Mutating an antibody Fv against a DUF1905 domain-containing protein

The starting design is an antibody Fv modelled against a DUF1905 domain-containing protein from the Patescibacteria group.

Target sequence: MKVFAIHGKVWKYEGPAGWYFVYVDKKISEKLREEKSAKRVAWGYIQIRAKVGKTSWDTTVFPTKEGPYLLAIKASVRKKEGIDEGDTVRVACTLL

Starting design: VH: QVQLVQSGAEVKKPGASVKVSCKASGYTFTSYIMNWVRQAPGQGLEWMGLILTNDGQANYAQKLQGRVTMTTDTSTSTAYMELRSLRSDDTAVYYCARLGYSGTYDYWGQGTLVTVSS VL: DIQMTQSPSSLSASVGDRVTITCKASQNINKVLGWYQQKPGKAPKRLIYSASTLQSGVPSRFSGSGSGTEFTLTISNLQPEDFATYYCQQHSLLRSTFGQGTKLEIK

Modelled complex:
Amino acid sequence: MKVFAIHGKVWKYEGPAGWYFVYVDKKISEKLREEKSAKRVAWGYIQIRAKVGKTSWDTTVFPTKEGPYLLAIKASVRKKEGIDEGDTVRVACTLL
Amino acid sequence: QVQLVQSGAEVKKPGASVKVSCKASGYTFTSYIMNWVRQAPGQGLEWMGLILTNDGQANYAQKLQGRVTMTTDTSTSTAYMELRSLRSDDTAVYYCARLGYSGTYDYWGQGTLVTVSS
Amino acid sequence: DIQMTQSPSSLSASVGDRVTITCKASQNINKVLGWYQQKPGKAPKRLIYSASTLQSGVPSRFSGSGSGTEFTLTISNLQPEDFATYYCQQHSLLRSTFGQGTKLEIK
Repeated sequence: MKVFAIHGKVWKYEGPAGWYFVYVDKKISEKLREEKSAKRVAWGYIQIRAKVGKTSWDTTVFPTKEGPYLLAIKASVRKKEGIDEGDTVRVACTLL
Repeated sequence: QVQLVQSGAEVKKPGASVKVSCKASGYTFTSYIMNWVRQAPGQGLEWMGLILTNDGQANYAQKLQGRVTMTTDTSTSTAYMELRSLRSDDTAVYYCARLGYSGTYDYWGQGTLVTVSS
Repeated sequence: DIQMTQSPSSLSASVGDRVTITCKASQNINKVLGWYQQKPGKAPKRLIYSASTLQSGVPSRFSGSGSGTEFTLTISNLQPEDFATYYCQQHSLLRSTFGQGTKLEIK
């Protein structure tokens, strides 16, 4: 799997760092765990290109112990696209 | 060959700021996460934070939150760590370290001694 | 945060000895654990990753074991160059933690 879509609600990670996440769907996350072509760092973090609205950026999806991956949406992307906590977003993702 | 080369030693007064550079070579800079680790004289290794080199997002150790900023310049393959409002207990050797595929640090910079003295 | 507790904090051993250093995590970290050797004035050097995989170029007298919360570094047939400080390290979501270190001294 080289391309996938995220469709989910943005939530703010508790803590001072101000990280905003959206979950990767559970079925997609299971496929990502098996994906041999994925560029992995750390504990299986996967490097991707993400696009939301008009904005594309290179970033990383993070595995969780519960199964689903997380995508962090950085502040500059949120500002350009008008994304806040609680919004539902659609993010097109390509494995790097 | 992978190399992390850091800026030279610095002497600072309390209240000042320091910015340490870490120039990477021998690999694709944006493909790895950069971490900063410090070590006070006679003490153990202390994780300071990390930066995602492909998107610029950083996460910091809680005790340093508000005083530290980590940045990158992808055009020069260089990571930076800035520590503000320096105090004497910030005297340490500061290392950059590359987080490898296994979640462990496969390459380290040579270290930068920062001395904070009145 | 995940806390890493190393024991012992220091130990003395002789050339030829077998020594064991333990690292305990406050939570399950699977096998995301590294072991590092540090000599005075030098940057740390990775010995072991993924809890038990030996870094290329590291002598086979070093070995690592463990999974979950308890991990061990073993040094067999201790050599003069093995007297150093040893650290374990874990990485989880966006954070790393080091053990406090174990100083291995000749005696």

Numbering runs sequentially along each chain. The heavy-chain CDR-H2 loop lies against target W19, T59, F62 and K74, while CDR-H3 forms backbone hydrogen bonds with target A42. The light-chain loops meet target W19, W43, Y45, F62 and K65.

All structures and binding changes here are computed predictions, unconfirmed by measurement. Each round mutates the reference, meaning the best design so far, and is judged against it.

1. Do heavy-chain D55Q and light-chain S92I confer improved recognition of the target? Prediction: No, recognition worsens greatly. Heavy-chain D55 hydrogen-bonds to target T59 and K74, and the light-chain S92 backbone to target Y45. The variant cannot be placed reliably, and neither mutation can be blamed alone. The starting design remains the reference.

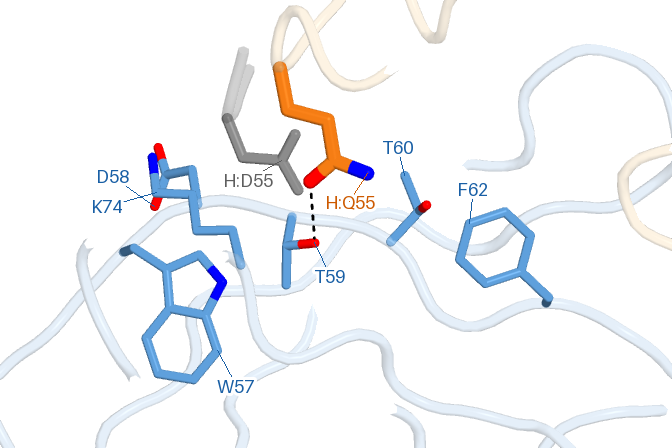
Heavy-chain D55Q, old side chain gray and new orange, with target W57, D58, T59, T60, F62 and K74 in blue. Each close-up shows one of several predicted models, with close polar atoms joined by dashes; the text follows the consensus of the predictions, so the two can differ.

2. Is the light-chain L93Y variant a weaker or stronger partner for the target? Prediction: Weaker, it appears. The leucine rests against target F62, whereas the tyrosine variant has no dependable placement. The ring may be too bulky here, and leucine stays.

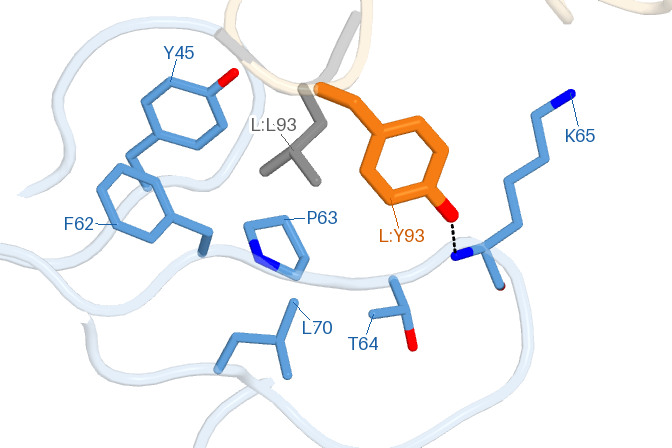
Light-chain L93Y with target Y45, F62 and L70.

3. Is heavy-chain D55T a neutral change as far as binding goes? Prediction: Yes, roughly neutral. Threonine gives up the hydrogen bonds to target T59 and K74 and only grazes target D58 and T59. New contacts elsewhere, with target A42 and W43, may compensate. The reference keeps aspartate.

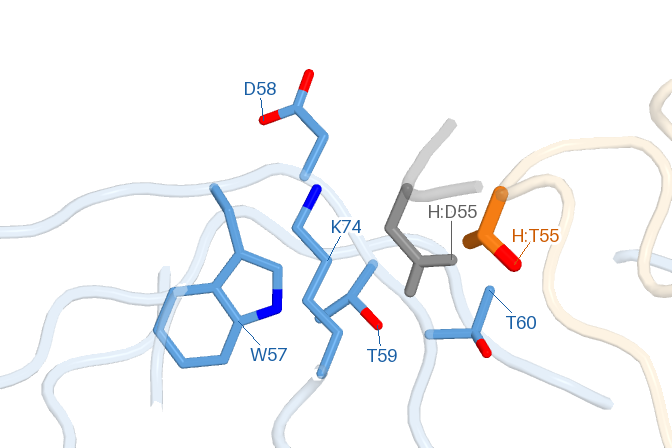
Heavy-chain D55T with target D58, T59 and K74.

4. Does heavy-chain G103L confer improved recognition? Prediction: No, recognition worsens. The glycine shares a backbone hydrogen bond with target A42, and the variant's position is uncertain. A branched, nonpolar side chain may fit poorly against this target loop. The mutation is dropped.

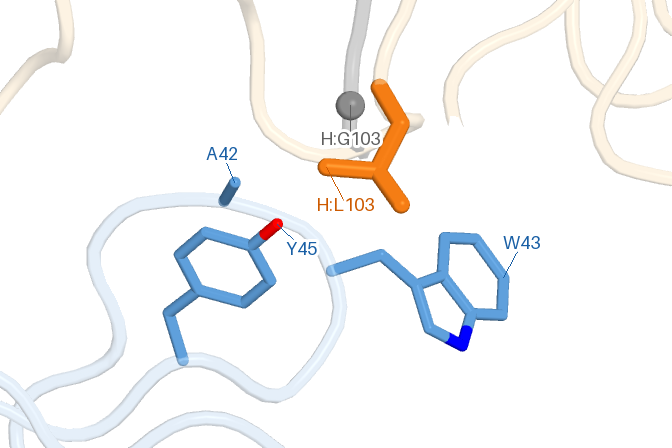
Heavy-chain G103L with target A42, W43 and Y45.

5. Is the heavy-chain L50F variant a weaker or stronger partner? Prediction: Stronger, it appears. Leucine at this CDR-H2 position makes no lasting contact, but phenylalanine reaches target W19, probably because its ring offers a longer, flatter surface. Light-chain L93 also gains contact with target F21 and W43. This variant becomes the reference.

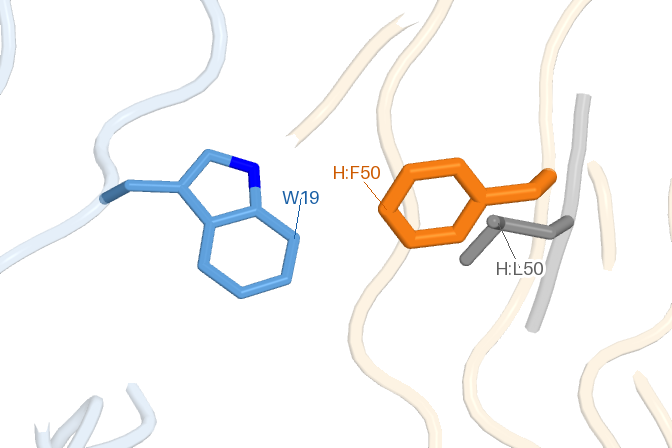
Heavy-chain L50F with target W19.

6. Is heavy-chain G103D neutral for binding? Prediction: No, it's beneficial. In the current reference the glycine merely brushes target W43, while aspartate hydrogen-bonds to target Y45. Heavy-chain N54 also gains a hydrogen bond to target T60. Alongside round 4, this suggests that the site has room for a short side chain that accepts hydrogen bonds. The mutation is kept.

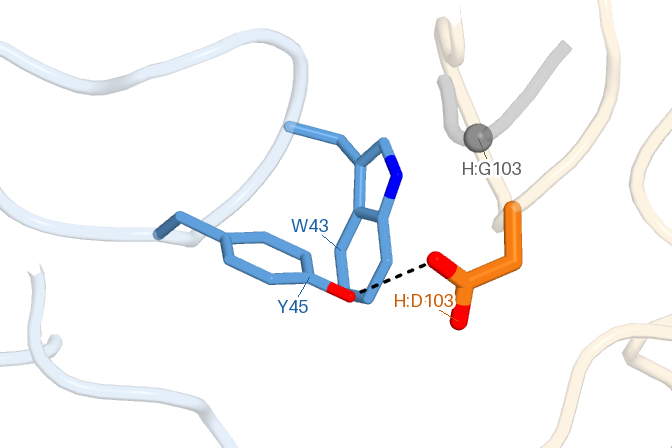
Heavy-chain G103D with target W43 and Y45.

7. Do heavy-chain N54L and Q57W improve recognition? Prediction: No, it worsens sharply. Heavy-chain N54 hydrogen-bonds to target T59 and T60, and heavy-chain Q57 lies against target W19 and K74. No trustworthy pose emerges for the variant. Lost hydrogen bonding, added bulk or both could be responsible, and the pair is discarded.

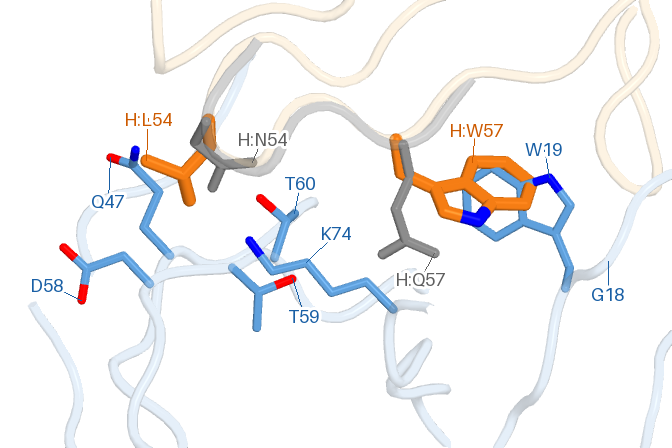
Heavy-chain N54L and Q57W, overlaid on the earlier design's pose, with target W19, T59, T60 and K74.

8. Is the heavy-chain F50L variant a weaker or stronger partner? Prediction: Weaker, it appears. Returning to leucine removes the ring's contact with target W19, and heavy-chain N59 loses its hydrogen bond to the same tryptophan. This supports the reading of round 5, and phenylalanine stays.

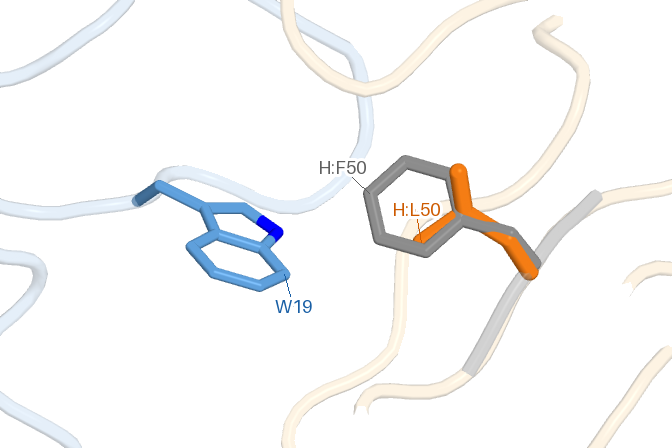
Heavy-chain F50L with target W19.

9. Are heavy-chain D55W and D103W together neutral for binding? Prediction: No, they're highly detrimental. The aspartates hydrogen-bond to target T59 and Y45 respectively, and the variant finds no settled position. Large rings may crowd these polar sites, though their separate effects are unknown. Both aspartates remain.

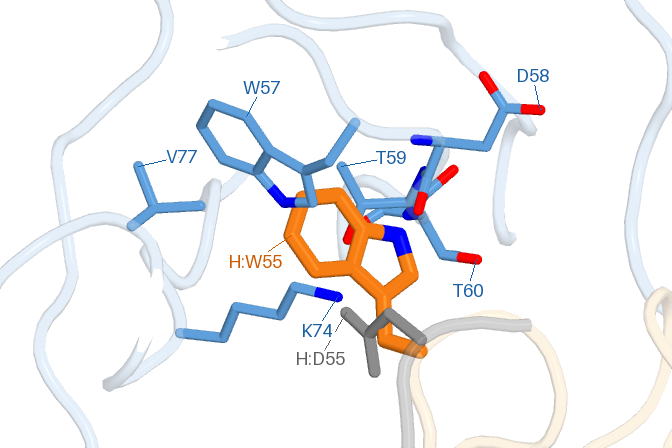
Heavy-chain D55W, overlaid on the earlier design's pose, with target T59, K74 and V77.

10. Does light-chain L93T confer improved recognition? Prediction: No, recognition worsens. Leucine now nestles among target Y13, F62 and L70, of which threonine retains only the phenylalanine. Since tyrosine also fares worse, this patch seems to suit a medium-sized hydrophobic side chain. The reference is unchanged.

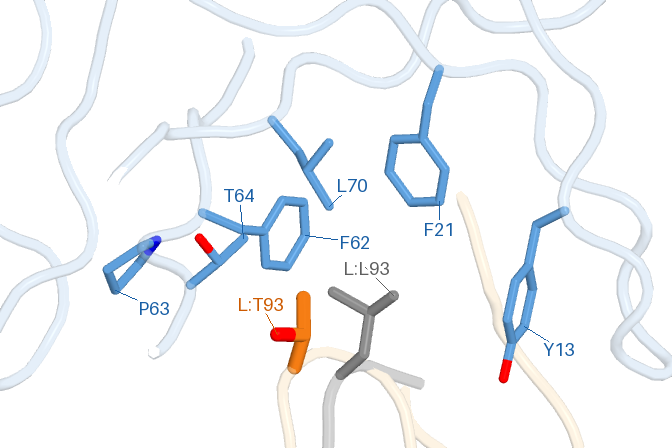
Light-chain L93T with target Y13, F62 and L70.

11. Is the variant with heavy-chain I33Y and S102D a weaker or stronger partner? Prediction: Much weaker, it appears. In CDR-H1, tyrosine touches target Y45 as isoleucine does. In CDR-H3, a glancing contact shifts from target W43 to A42, and heavy-chain Y101 loses contact with target W43. These modest differences do not explain so large a drop. Neither mutation is kept.

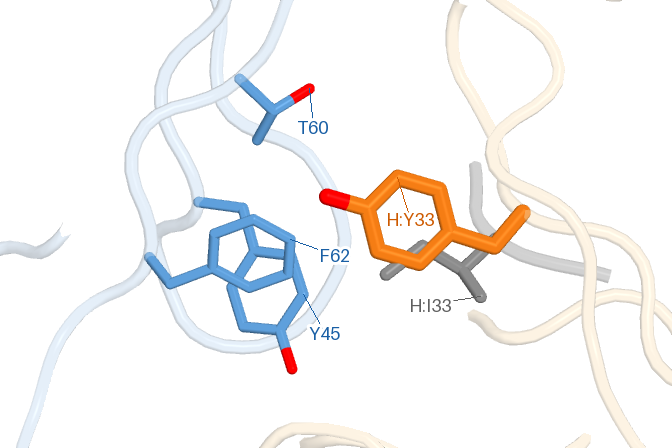
Heavy-chain I33Y with target Y45, T60 and F62.

12. Are heavy-chain I33V and D55Y together a neutral change? Prediction: No, they're strongly detrimental. The isoleucine leans on target Y45 and the aspartate bonds to target T59 and K74, but the variant's contacts cannot be read with confidence. Valine may be too short, or tyrosine too large. The reference stands.

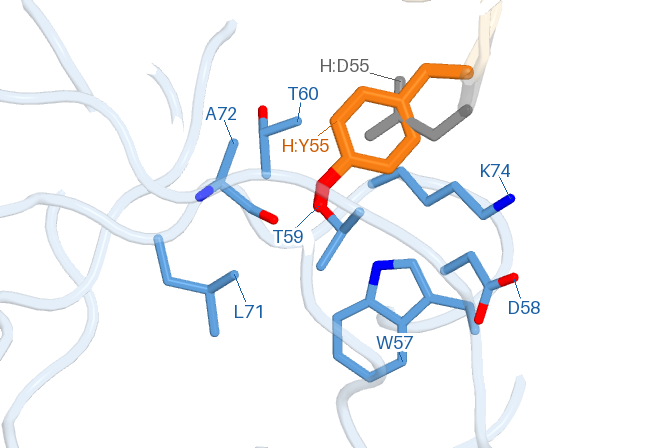
Heavy-chain D55Y with target D58, T59 and K74.

13. Do light-chain S92Y and R95L confer improved recognition? Prediction: Yes, recognition improves. The CDR-L3 serine has no persistent contact in the reference, whereas tyrosine lies against target W43, T64 and K65 and hydrogen-bonds to that lysine's backbone. The arginine skims target P16, and its replacement makes no stable contact. The new contacts suggest a role for tyrosine, but neither mutation is tested alone. Both enter the reference.

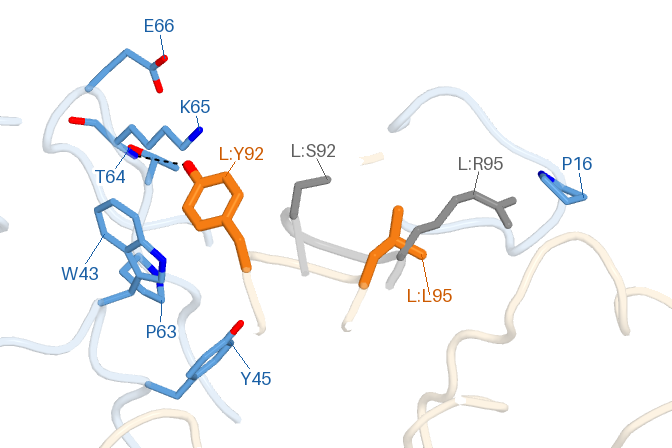
Light-chain S92Y and R95L with target P16, W43, T64 and K65.

14. Is the variant with heavy-chain D55T and light-chain V32N a weaker or stronger partner? Prediction: Far weaker, it appears. The aspartate engages target T59 and K74, and the CDR-L1 valine covers target A42 and W43. The variant has no reliable pose. Round 3 casts suspicion on the polar asparagine at a hydrophobic contact, although that round uses a different reference. Both mutations are dropped.

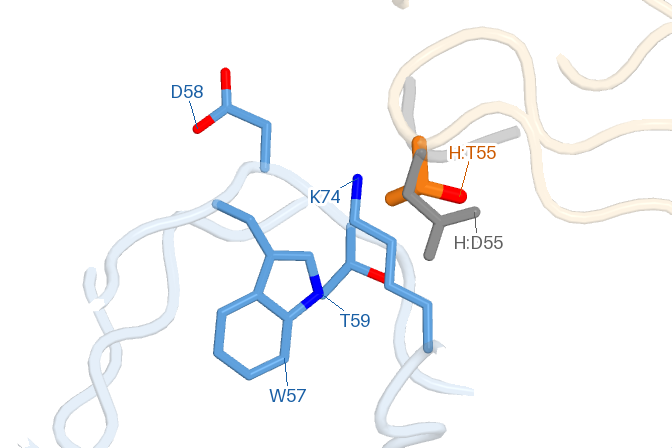
Heavy-chain D55T, overlaid on the earlier design's pose, with target W57, D58, T59 and K74.

15. Is heavy-chain I33T neutral for binding? Prediction: No, it's detrimental. Threonine loses isoleucine's contact with target Y45 and scarcely reaches target V41. Heavy-chain F50, L52 and D103 also lose contacts, so the larger, nonpolar isoleucine may help seat the surrounding loops. It is retained.

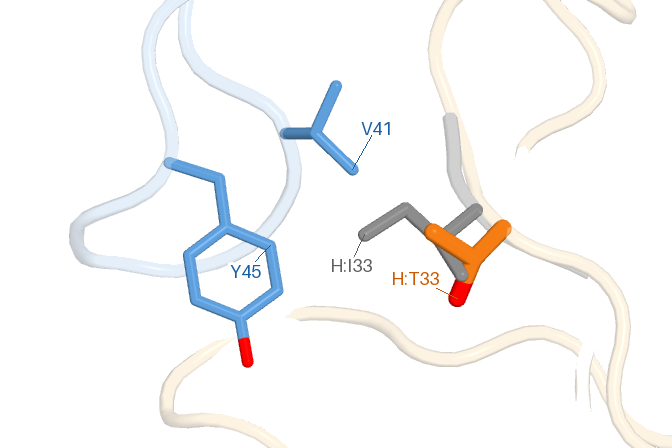
Heavy-chain I33T with target V41 and Y45.

16. Does heavy-chain Q57V confer improved recognition? Prediction: No, recognition worsens greatly. Valine touches target W19 and K74 just as glutamine does, so local contacts offer no explanation. Elsewhere, heavy-chain F50 parts from target F62, heavy-chain N54 from target D58, and heavy-chain D103 loses its hydrogen bond to the target W43 backbone, perhaps reflecting a wider shift. Glutamine stays.

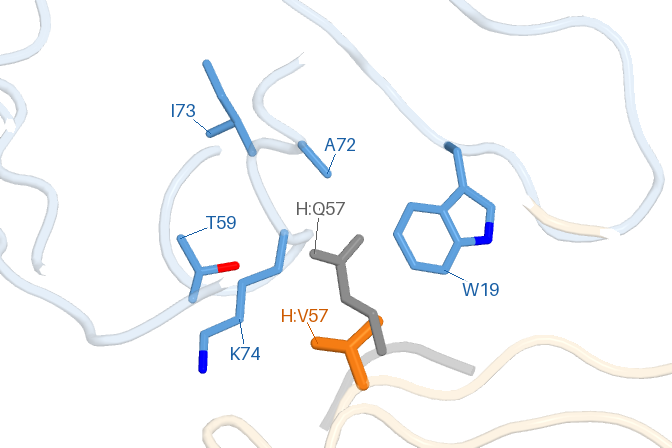
Heavy-chain Q57V with target W19 and K74.

The best design is that of round 13, carrying heavy-chain L50F and G103D with light-chain S92Y and R95L. It is predicted to bind far better than the start, through a confidently modelled interface.

Final design: VH: QVQLVQSGAEVKKPGASVKVSCKASGYTFTSYIMNWVRQAPGQGLEWMGFILTNDGQANYAQKLQGRVTMTTDTSTSTAYMELRSLRSDDTAVYYCARLGYSDTYDYWGQGTLVTVSS VL: DIQMTQSPSSLSASVGDRVTITCKASQNINKVLGWYQQKPGKAPKRLIYSASTLQSGVPSRFSGSGSGTEFTLTISNLQPEDFATYYCQQHYLLLSTFGQGTKLEIK

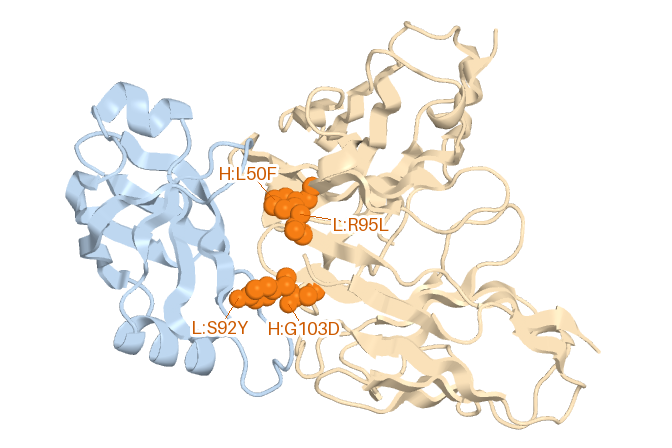
The final complex, target pale blue and antibody pale orange, with side chains that differ from the start as orange spheres.

The predictions favor hydrophobic cover for the target's aromatic residues: a ring at heavy-chain 50 against target W19 and F62, isoleucine at heavy-chain 33 against target Y45, and leucine at light-chain 93 against target Y13 and F62. They also favor tyrosine at light-chain 92, spanning target W43 and K65, when paired with leucine at light-chain 95.

The favored polar residues are aspartate at heavy-chain 103, which in the final model bonds to the backbone of target W43 and G44, and glutamine at heavy-chain 57 beside target W19 and K74. Heavy-chain N54 and D55 hydrogen-bond to the target strand around T59, although threonine is tolerated at heavy-chain 55 in the starting design.

The predictions argue against leucine at heavy-chain 50 or 103, threonine at heavy-chain 33, valine at heavy-chain 57, and tyrosine or threonine at light-chain 93. Bulky replacements at the polar sites and asparagine at light-chain 32 also look unfavorable, though that evidence comes mostly from paired mutations.